# Nanobody mutations at the surface of a cancer-related nucleoside-triphosphatase

The nanobody covers a surface of helices and loops on the mammalian cancer-related nucleoside-triphosphatase. A hydrophobic leucine and phenylalanine patch lies between a tryptophan-bearing loop and a stretch of backbone available for hydrogen bonding.

Target sequence: MARHVFLTGPPGVGKTTLIQKASEVLKSSGVPVDGFYTQEVRQGGRRIGFDVVTLSGLRGPLSRVGAGPPPGTWECRVGQYVVDLTSFEQLALPVLDAGVRSSPGPRVCVIDEVGKMELFSQPFVQAVRQTLAAPGTVVLGTIPVPKGKPLAFVEEIRSRADVQVFSVTKENRNHLLPDIVRCVQSGGK

Starting nanobody: DVQLVESGGGLVQAGGSLRLSCAASGFTLRDYPMYWGRQAPGKGREWVSGILAFDDNAAYASSVKGRFTISRDNAKNTLYLQMNNLKPEDTALYYCARSTIVRRRSEPYWGQGTQVTVSS

Predicted starting complex, target first:
């Protein structure tokens, strides 16, 4: 039976919203939920980048249009965005530490998203692998649809026997929540 | 020890091509995201291109996209930058780099660089 749940689908289809709704339901049922999601940042109606937001409420940049690198760090560009890997790693890596839990029993770790920007972080790739292997942890995450060459690490996740993938569309997004929650709850057992 | 040695630079006329190589030792190149950067005289360091670990997915600065191609040969533990349709503004010292947090540092490991000079 699948243990981990990932959502895939086009940008803007509502994957992050669905993750947030599922997280609220799981918290209401008494399951510890931690992790992070990504949130677009807009200025004057234009998207200027993305932030990482931890479920505990910490926030910082993942990427921004334009701009040179911060002092003392090396950054890449994906599309029009400069990626702030230092900020991303400072926010994401601590919440993925599978060796530290607040209570015994199953927990849920939100990972939104395992995508091209994030995959330039080698420590993140290793942390995701460790989290997927951790006893008692169920990952609830997102992965992109391919836009060209498949991302090898995304295909590694997709091919795992213990991963269930849901394809989110405009037609089904309002009806998937019960199935997602059920799948996550049964993975925790 | 980690070592990155760039080669393949030189003098070339505008519109020409060069292929840069970066020989890696002390680590398996396939396992790390890798980058090319450059520094022109009187300017700061510019990120040029990157390639993900384990696959050929790449990213490029807008100034070089469509003209430059990053690649690697894992059997030779070597990173490449194919540079086509070169312009005088591409004149710079080119470096390869490994993305990493080693010993709690977020800075890349850098090579020594190879000079590319594009004449008009």
């Amino acid at each position: 039976m699948a243990r981990h749940v990932f959502l895939t689908g086009p940008p803007g289809v509502g994957k992050t919203t669905l993750i947030q709704k599922a997280s609220e339901v799981l918290k209401s049922s008494g399951v510890p939920v931690d992790g992070f999601y990504t949130q677009e940042v807009r200025q004057g109606g234009r998207r200027i980048g993305f932030d990482v937001v931890t479920l505990s409420g910490l926030r910082g940049p993942l990427s921004r249009v334009g701009a040179g690198p911060p002092p003392g760090t090396w950054e890449c560009r994906v599309g029009q965005y400069v990626v702030d890997l230092t900020s991303f790693e400072q926010l994401a890596l601590p919440v993925l530490d599978a060796g530290v839990r607040s209570s015994p029993g199953p927990r849920v770790c939100v990972i939104d998203e395992v995508g091209k920007m994030e995959l330039f972080s080698q420590p993140f790739v290793q942390a995701v692998r460790q989290t997927l292997a951790a006893p008692g942890t169920v990952v609830l995450g997102t992965i992109p649809v391919p836009k060209g060459k498949p991302l090898a690490f995304v295909e590694e996740i997709r091919s795992r026997a213990d991963v269930q993938v849901f394809s989110v569309t405009k037609e089904n997004r309002n009806h998937l929540l019960p199935d997602i929650v059920r799948c996550v709850q049964s993975g925790g057992k | 020890d980690v070592q990155l040695v760039e080669s393949g630079g030189g003098l070339v006329q505008a519109g020409g091509s060069l292929r840069l190589s970066c020989a890696a030792s002390g680590f398996t190149l396939r396992d790390y995201p890798m980058y090319w950067g450059r520094q022109a005289p009187g300017k700061g360091r510019e990120w040029v291109s990157g390639i993900l670990a384990f696959d050929d997915n790449a990213a490029y600065a807008s100034s070089v996209k469509g003209r430059f191609t990053i690649s690697r040969d894992n059997a030779k533990n070597t990173l490449y930058l194919q540079m086509n349709n070169l312009k005088p503004e591409d004149t710079a010292l080119y470096y390869c780099a490994r993305s990493t947090i080693v010993r709690r540092r977020s800075e890349p490991y850098w090579g020594q660089g190879t000079q590319v000079t594009v004449s008009s």

All structures and affinity outcomes here are computed predictions, not measurements. Numbering is sequential along each chain and follows no antibody scheme. Each variant is made from and compared with the reference, the best design so far, which is initially the starting nanobody.

## CDR2 and the hydrophobic patch

Binder A53, in the second complementarity-determining region (CDR2), only grazes target Q122. A53->F is expected to reduce affinity greatly. No reliable binding pose emerges, possibly because an aromatic ring needs more room than this position offers.

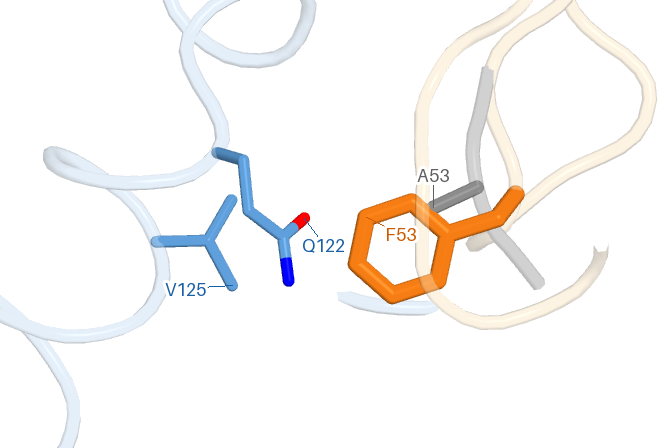
A53->F overlaid on the reference pose near target Q122 and V125, with the old side chain gray, the new one orange and target residues blue. These views use one predicted model apiece and draw its polar contacts as dashes; a bond that most other predictions lack is treated as absent in the text.

A59->R replaces a methyl group resting against target F120. A large reduction in affinity is expected, and the variant cannot be placed with confidence. A long, charged side chain probably fits poorly beside the target's ring.

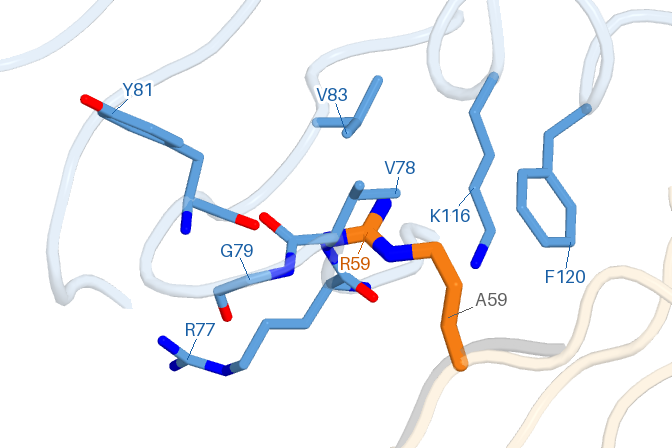
A59->R overlaid on the reference pose near target R77, V78, K116 and F120.

L52->V shortens a side chain that contacts target L119 and F120, and is expected to reduce affinity. Valine retains only F120. Although binder Y32 gains target Q122 and binder F54 gains V125 and R129, these contacts apparently cannot replace leucine's reach.

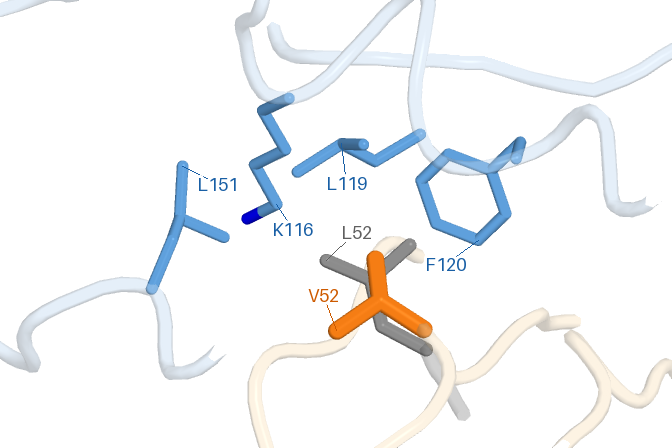
L52->V with target K116, L119, F120 and L151.

Binder A58 hydrogen-bonds through its backbone to target K116. With A58->S, predicted affinity is essentially unchanged. The bond survives, as it needs no particular side chain, and a new salt bridge from binder R104 to target D97 brings no evident benefit. The reference keeps alanine.

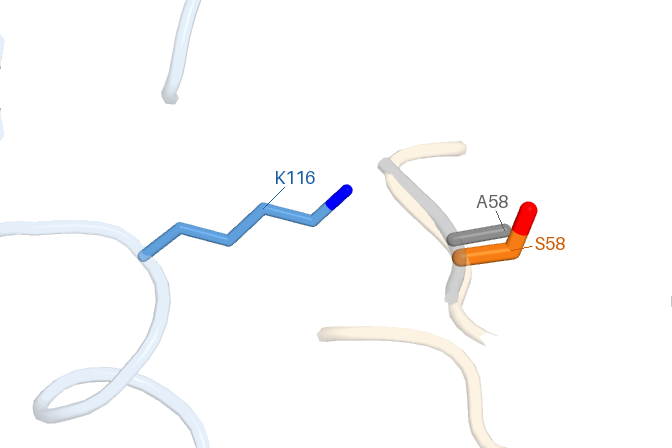
A58->S beside target K116.

N57->Q lengthens an amide side chain that hydrogen-bonds to the backbone of target P150 and lies against L151. The mutation is expected to reduce affinity sharply, and the pose becomes uncertain. The extra methylene may carry the amide out of bonding position.

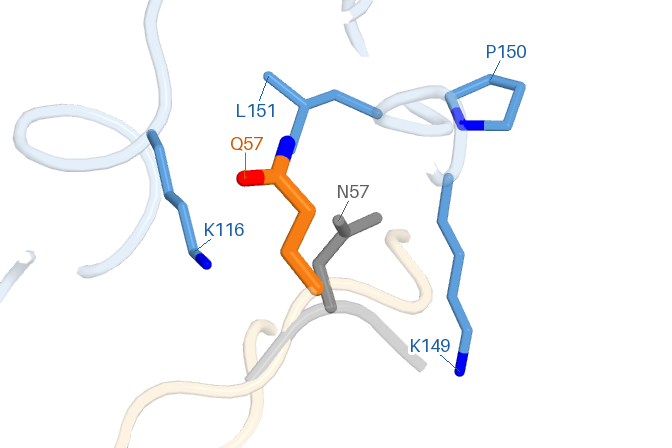
N57->Q overlaid on the reference pose near target K149, P150 and L151.

N57->L exchanges the same amide for a hydrocarbon of similar size. This too is expected to reduce affinity greatly. Leucine keeps target L151 but loses the P150 bond, and binder A59 leaves target F120, while binder D55 and R105 gain target L151 and Q90, respectively. Both length and polarity appear to matter at position 57.

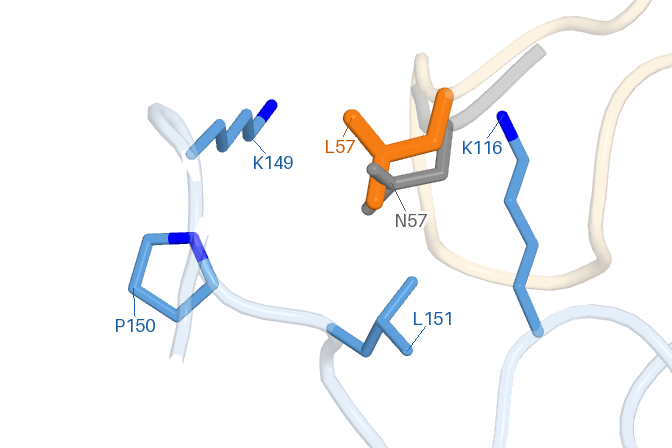
N57->L with target K116, K149, P150 and L151.

Binder D55 touches target A152 and hydrogen-bonds to its backbone. For D55->F, the expected reduction in affinity is large. No dependable pose is found, so crowding of the target backbone by the ring is only a possible explanation.

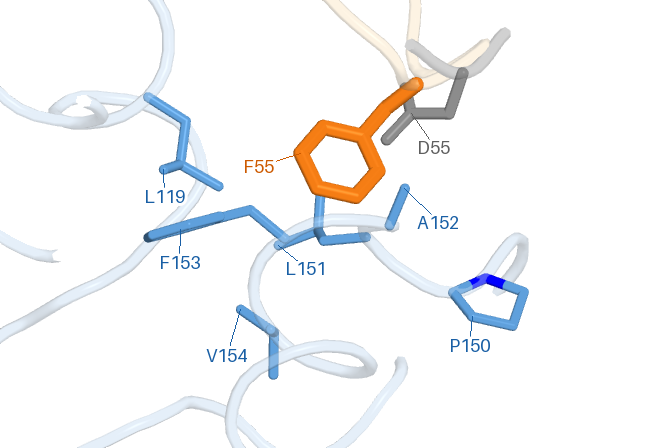
D55->F overlaid on the reference pose near target L151, A152 and F153.

A59->W puts an indole in place of the methyl group against target F120. Affinity is expected to fall steeply. The tryptophan reaches target E75, C76, R77 and F120, but binder W47 loses C76 and R77, and binder W110 loses target W74. Despite gains elsewhere, including a bond from W47 to the target T73 backbone, bulk here seems to displace useful framework contacts.

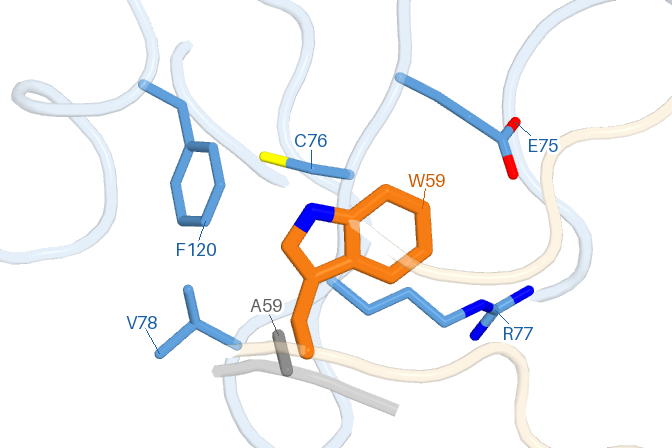
A59->W with target E75, C76, R77, V78 and F120.

D55->Y replaces the aspartate bonded to target A152 with a phenol ring. It is expected to reduce affinity greatly and leaves the binding geometry unresolved. A hydroxyl apparently does not make an aromatic ring acceptable here.

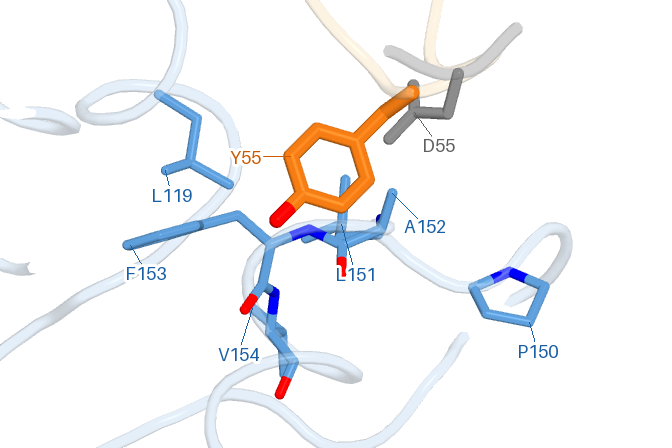
D55->Y overlaid on the reference pose near target L151, A152 and F153.

D55->I brings a branched aliphatic group to the same contact with target A152. Again a large reduction in affinity is expected, with no trustworthy pose. The difficulty seems to extend beyond rings to other nonpolar bulk.

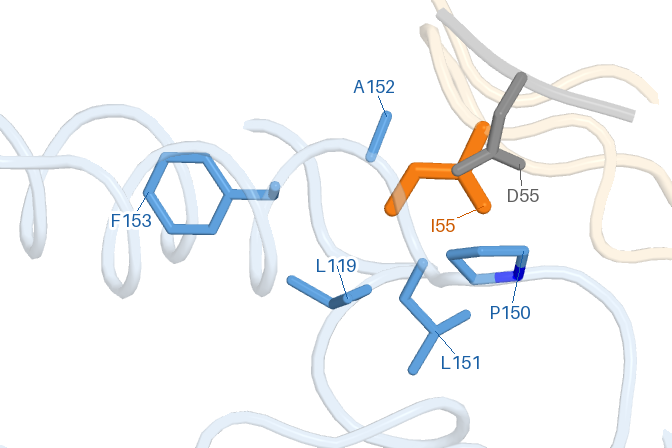
D55->I overlaid on the reference pose near target P150, L151 and A152.

L52->N makes the residue against target L119 and F120 polar while roughly preserving its size. The variant is expected to reduce affinity severely, and its placement is uncertain. Together with the valine result, this suggests that the patch needs both reach and hydrophobicity.

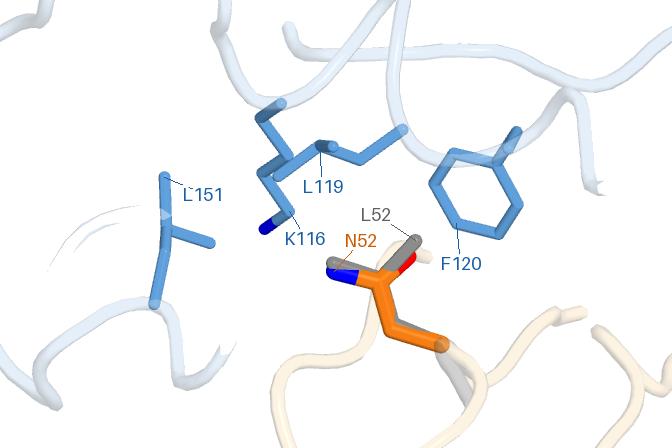
L52->N overlaid on the reference pose near target L119 and F120.

## CDR3, the tryptophan loop and the charged helix

Binder P108 in CDR3 sits against target W74. P108->L is expected to enhance affinity, and this variant becomes the reference. Leucine keeps the W74 contact. Binder Y32 gains target Q122, binder R105 gains E89, and the R104 salt bridge to target D97 forms, while binder D31 loses its bond to Q122 and binder P33 leaves F120. Leucine may cover the indole better or free the loop from proline's constraint.

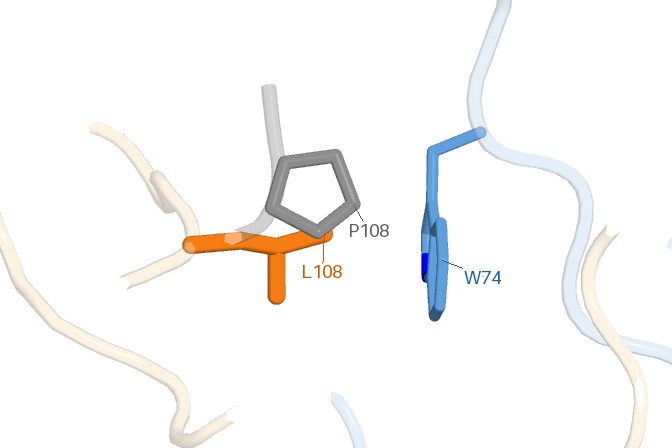
P108->L beside target W74.

R104->H alters the arginine that pairs with target D97 but also lies near the positive charge of target R101. The mutation is expected to reduce affinity. Histidine loses the salt bridge and only brushes target L93 and P123, suggesting that arginine's attraction to D97 outweighs any repulsion from R101.

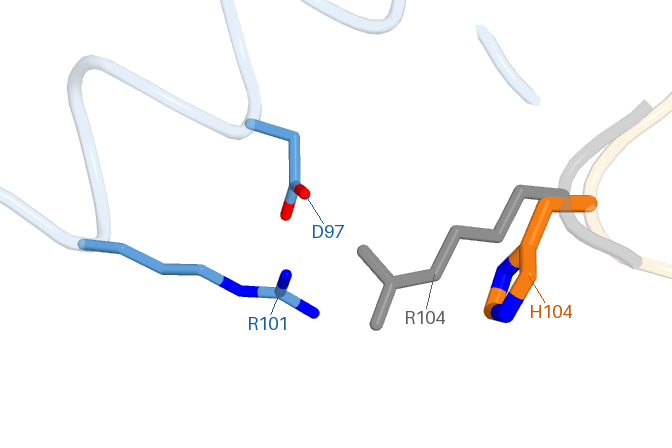
R104->H with target D97 and R101.

## CDR1 and the central helix

In the reference, binder P33 in CDR1 contacts target Q122. Enhanced affinity is expected from P33->V, which joins L108 in the new reference. Valine meets target F120 and forms a backbone hydrogen bond to Q122, plausibly through the amide hydrogen that proline lacks. Binder D31 also recovers its Q122 bond, and binder F54 gains target V125 and R129.

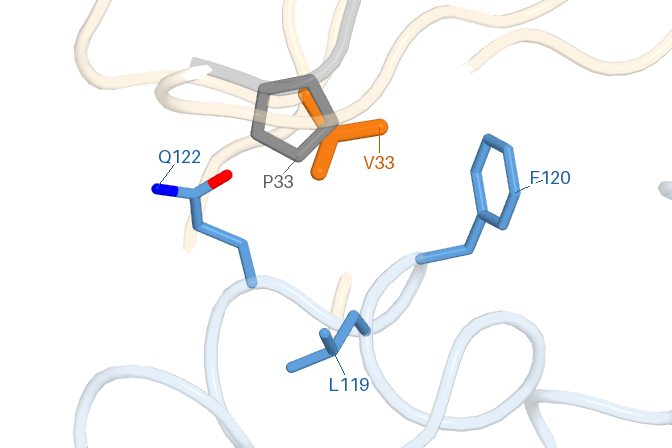
P33->V with target L119, F120 and Q122.

## CDR2 and the surface around target A152

A58->Q enlarges the residue whose backbone bonds to target K116. Affinity is expected to stay about level, and the mutation is not kept. The bond persists, although binder F54 loses target V125 and F153. As with serine, the tolerance fits a position that works mainly through its backbone.

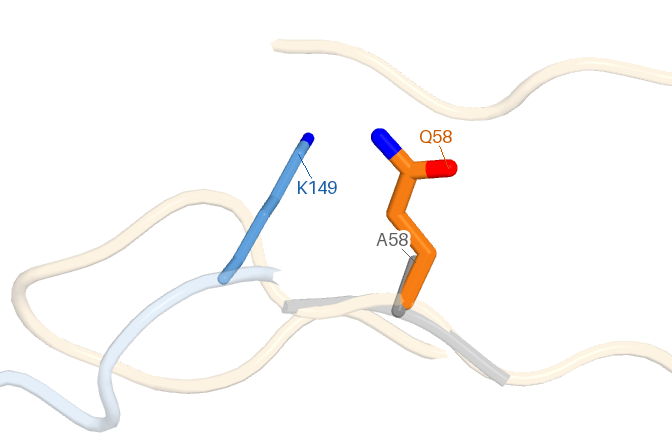
A58->Q near target K149.

D55->G removes the side chain that hydrogen-bonds to target A152. Little change in affinity is expected, so the reference stands. Glycine makes only faint contact with A152. At target K149, binder D56 trades a backbone bond for packing and binder N57 gains a hydrogen bond, while binder R45 gains a backbone bond with target W74. The aspartate's bond thus appears replaceable, pointing to poor accommodation of the larger substitutes as the cause of their losses.

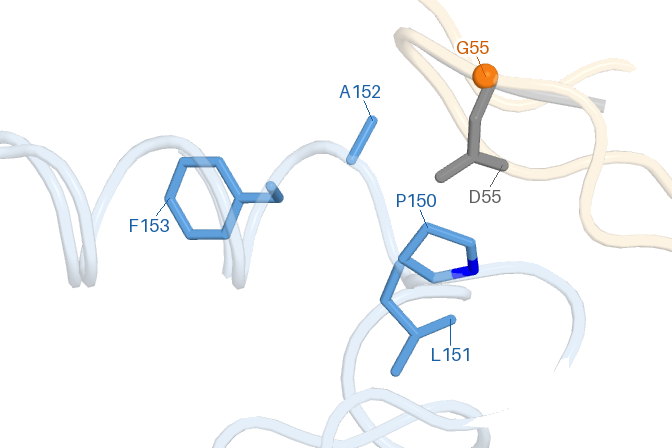
D55->G with target P150, L151, A152 and F153.

Binder F54 lies against target V125, R129 and F153. F54->M is expected to leave affinity much the same and is not carried forward. Methionine merely skims target A152. Binder Y35 loses its bond to the target F120 backbone and binder N57 loses K149, while binder V33 adds packing against Q122. These contacts do not explain the neutral result.

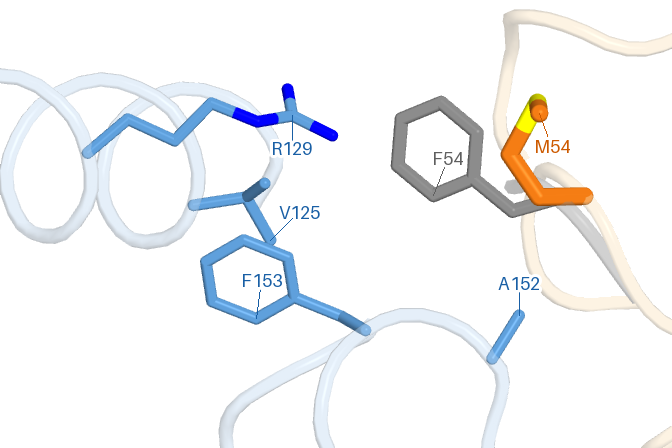
F54->M with target V125, R129, A152 and F153.

D55->V places a small, branched hydrocarbon where aspartate bonds to target A152. It is expected to reduce affinity greatly, and no pose can be assigned reliably. Because glycine is tolerated, even modest nonpolar bulk probably crowds the target backbone or shields it from water without supplying a hydrogen bond.

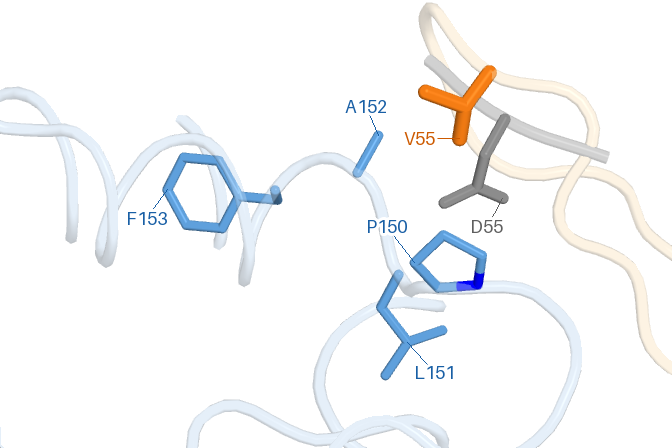
D55->V with target P150, L151, A152 and F153.

## The whole interface

The best design carries P33->V and P108->L. Its interface is modelled with confidence, and the two mutations together are expected to enhance affinity greatly over the starting nanobody.

Final nanobody: DVQLVESGGGLVQAGGSLRLSCAASGFTLRDYVMYWGRQAPGKGREWVSGILAFDDNAAYASSVKGRFTISRDNAKNTLYLQMNNLKPEDTALYYCARSTIVRRRSELYWGQGTQVTVSS

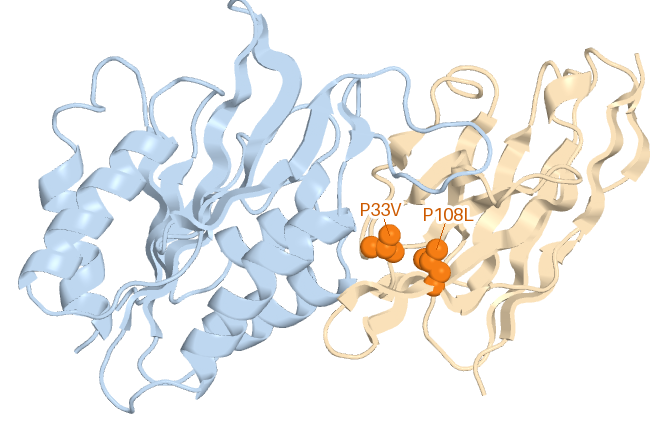
The final complex, with the target pale blue, the binder pale orange and the mutated side chains V33 and L108 as orange spheres.

The predictions favor hydrophobic coverage of target W74 by binder Y35, W47, L108 and W110, and of target F120 by binder V33, Y35, L52 and A59. Valine at 33 and leucine at 108 are preferred to proline. Position 52 does best with a nonpolar side chain long enough to reach target L119, and position 59 with a small one.

Around this core, the predictions favor a short amide at binder 57 for the target P150 backbone and arginine at 104 for target D97. Binder 54 accepts methionine, 58 accepts serine or glutamine, and 55 suits aspartate or glycine. The changes to avoid are large side chains at 53 or 59, a shorter or polar one at 52, a longer or nonpolar one at 57, and aromatic or branched hydrophobic groups at 55.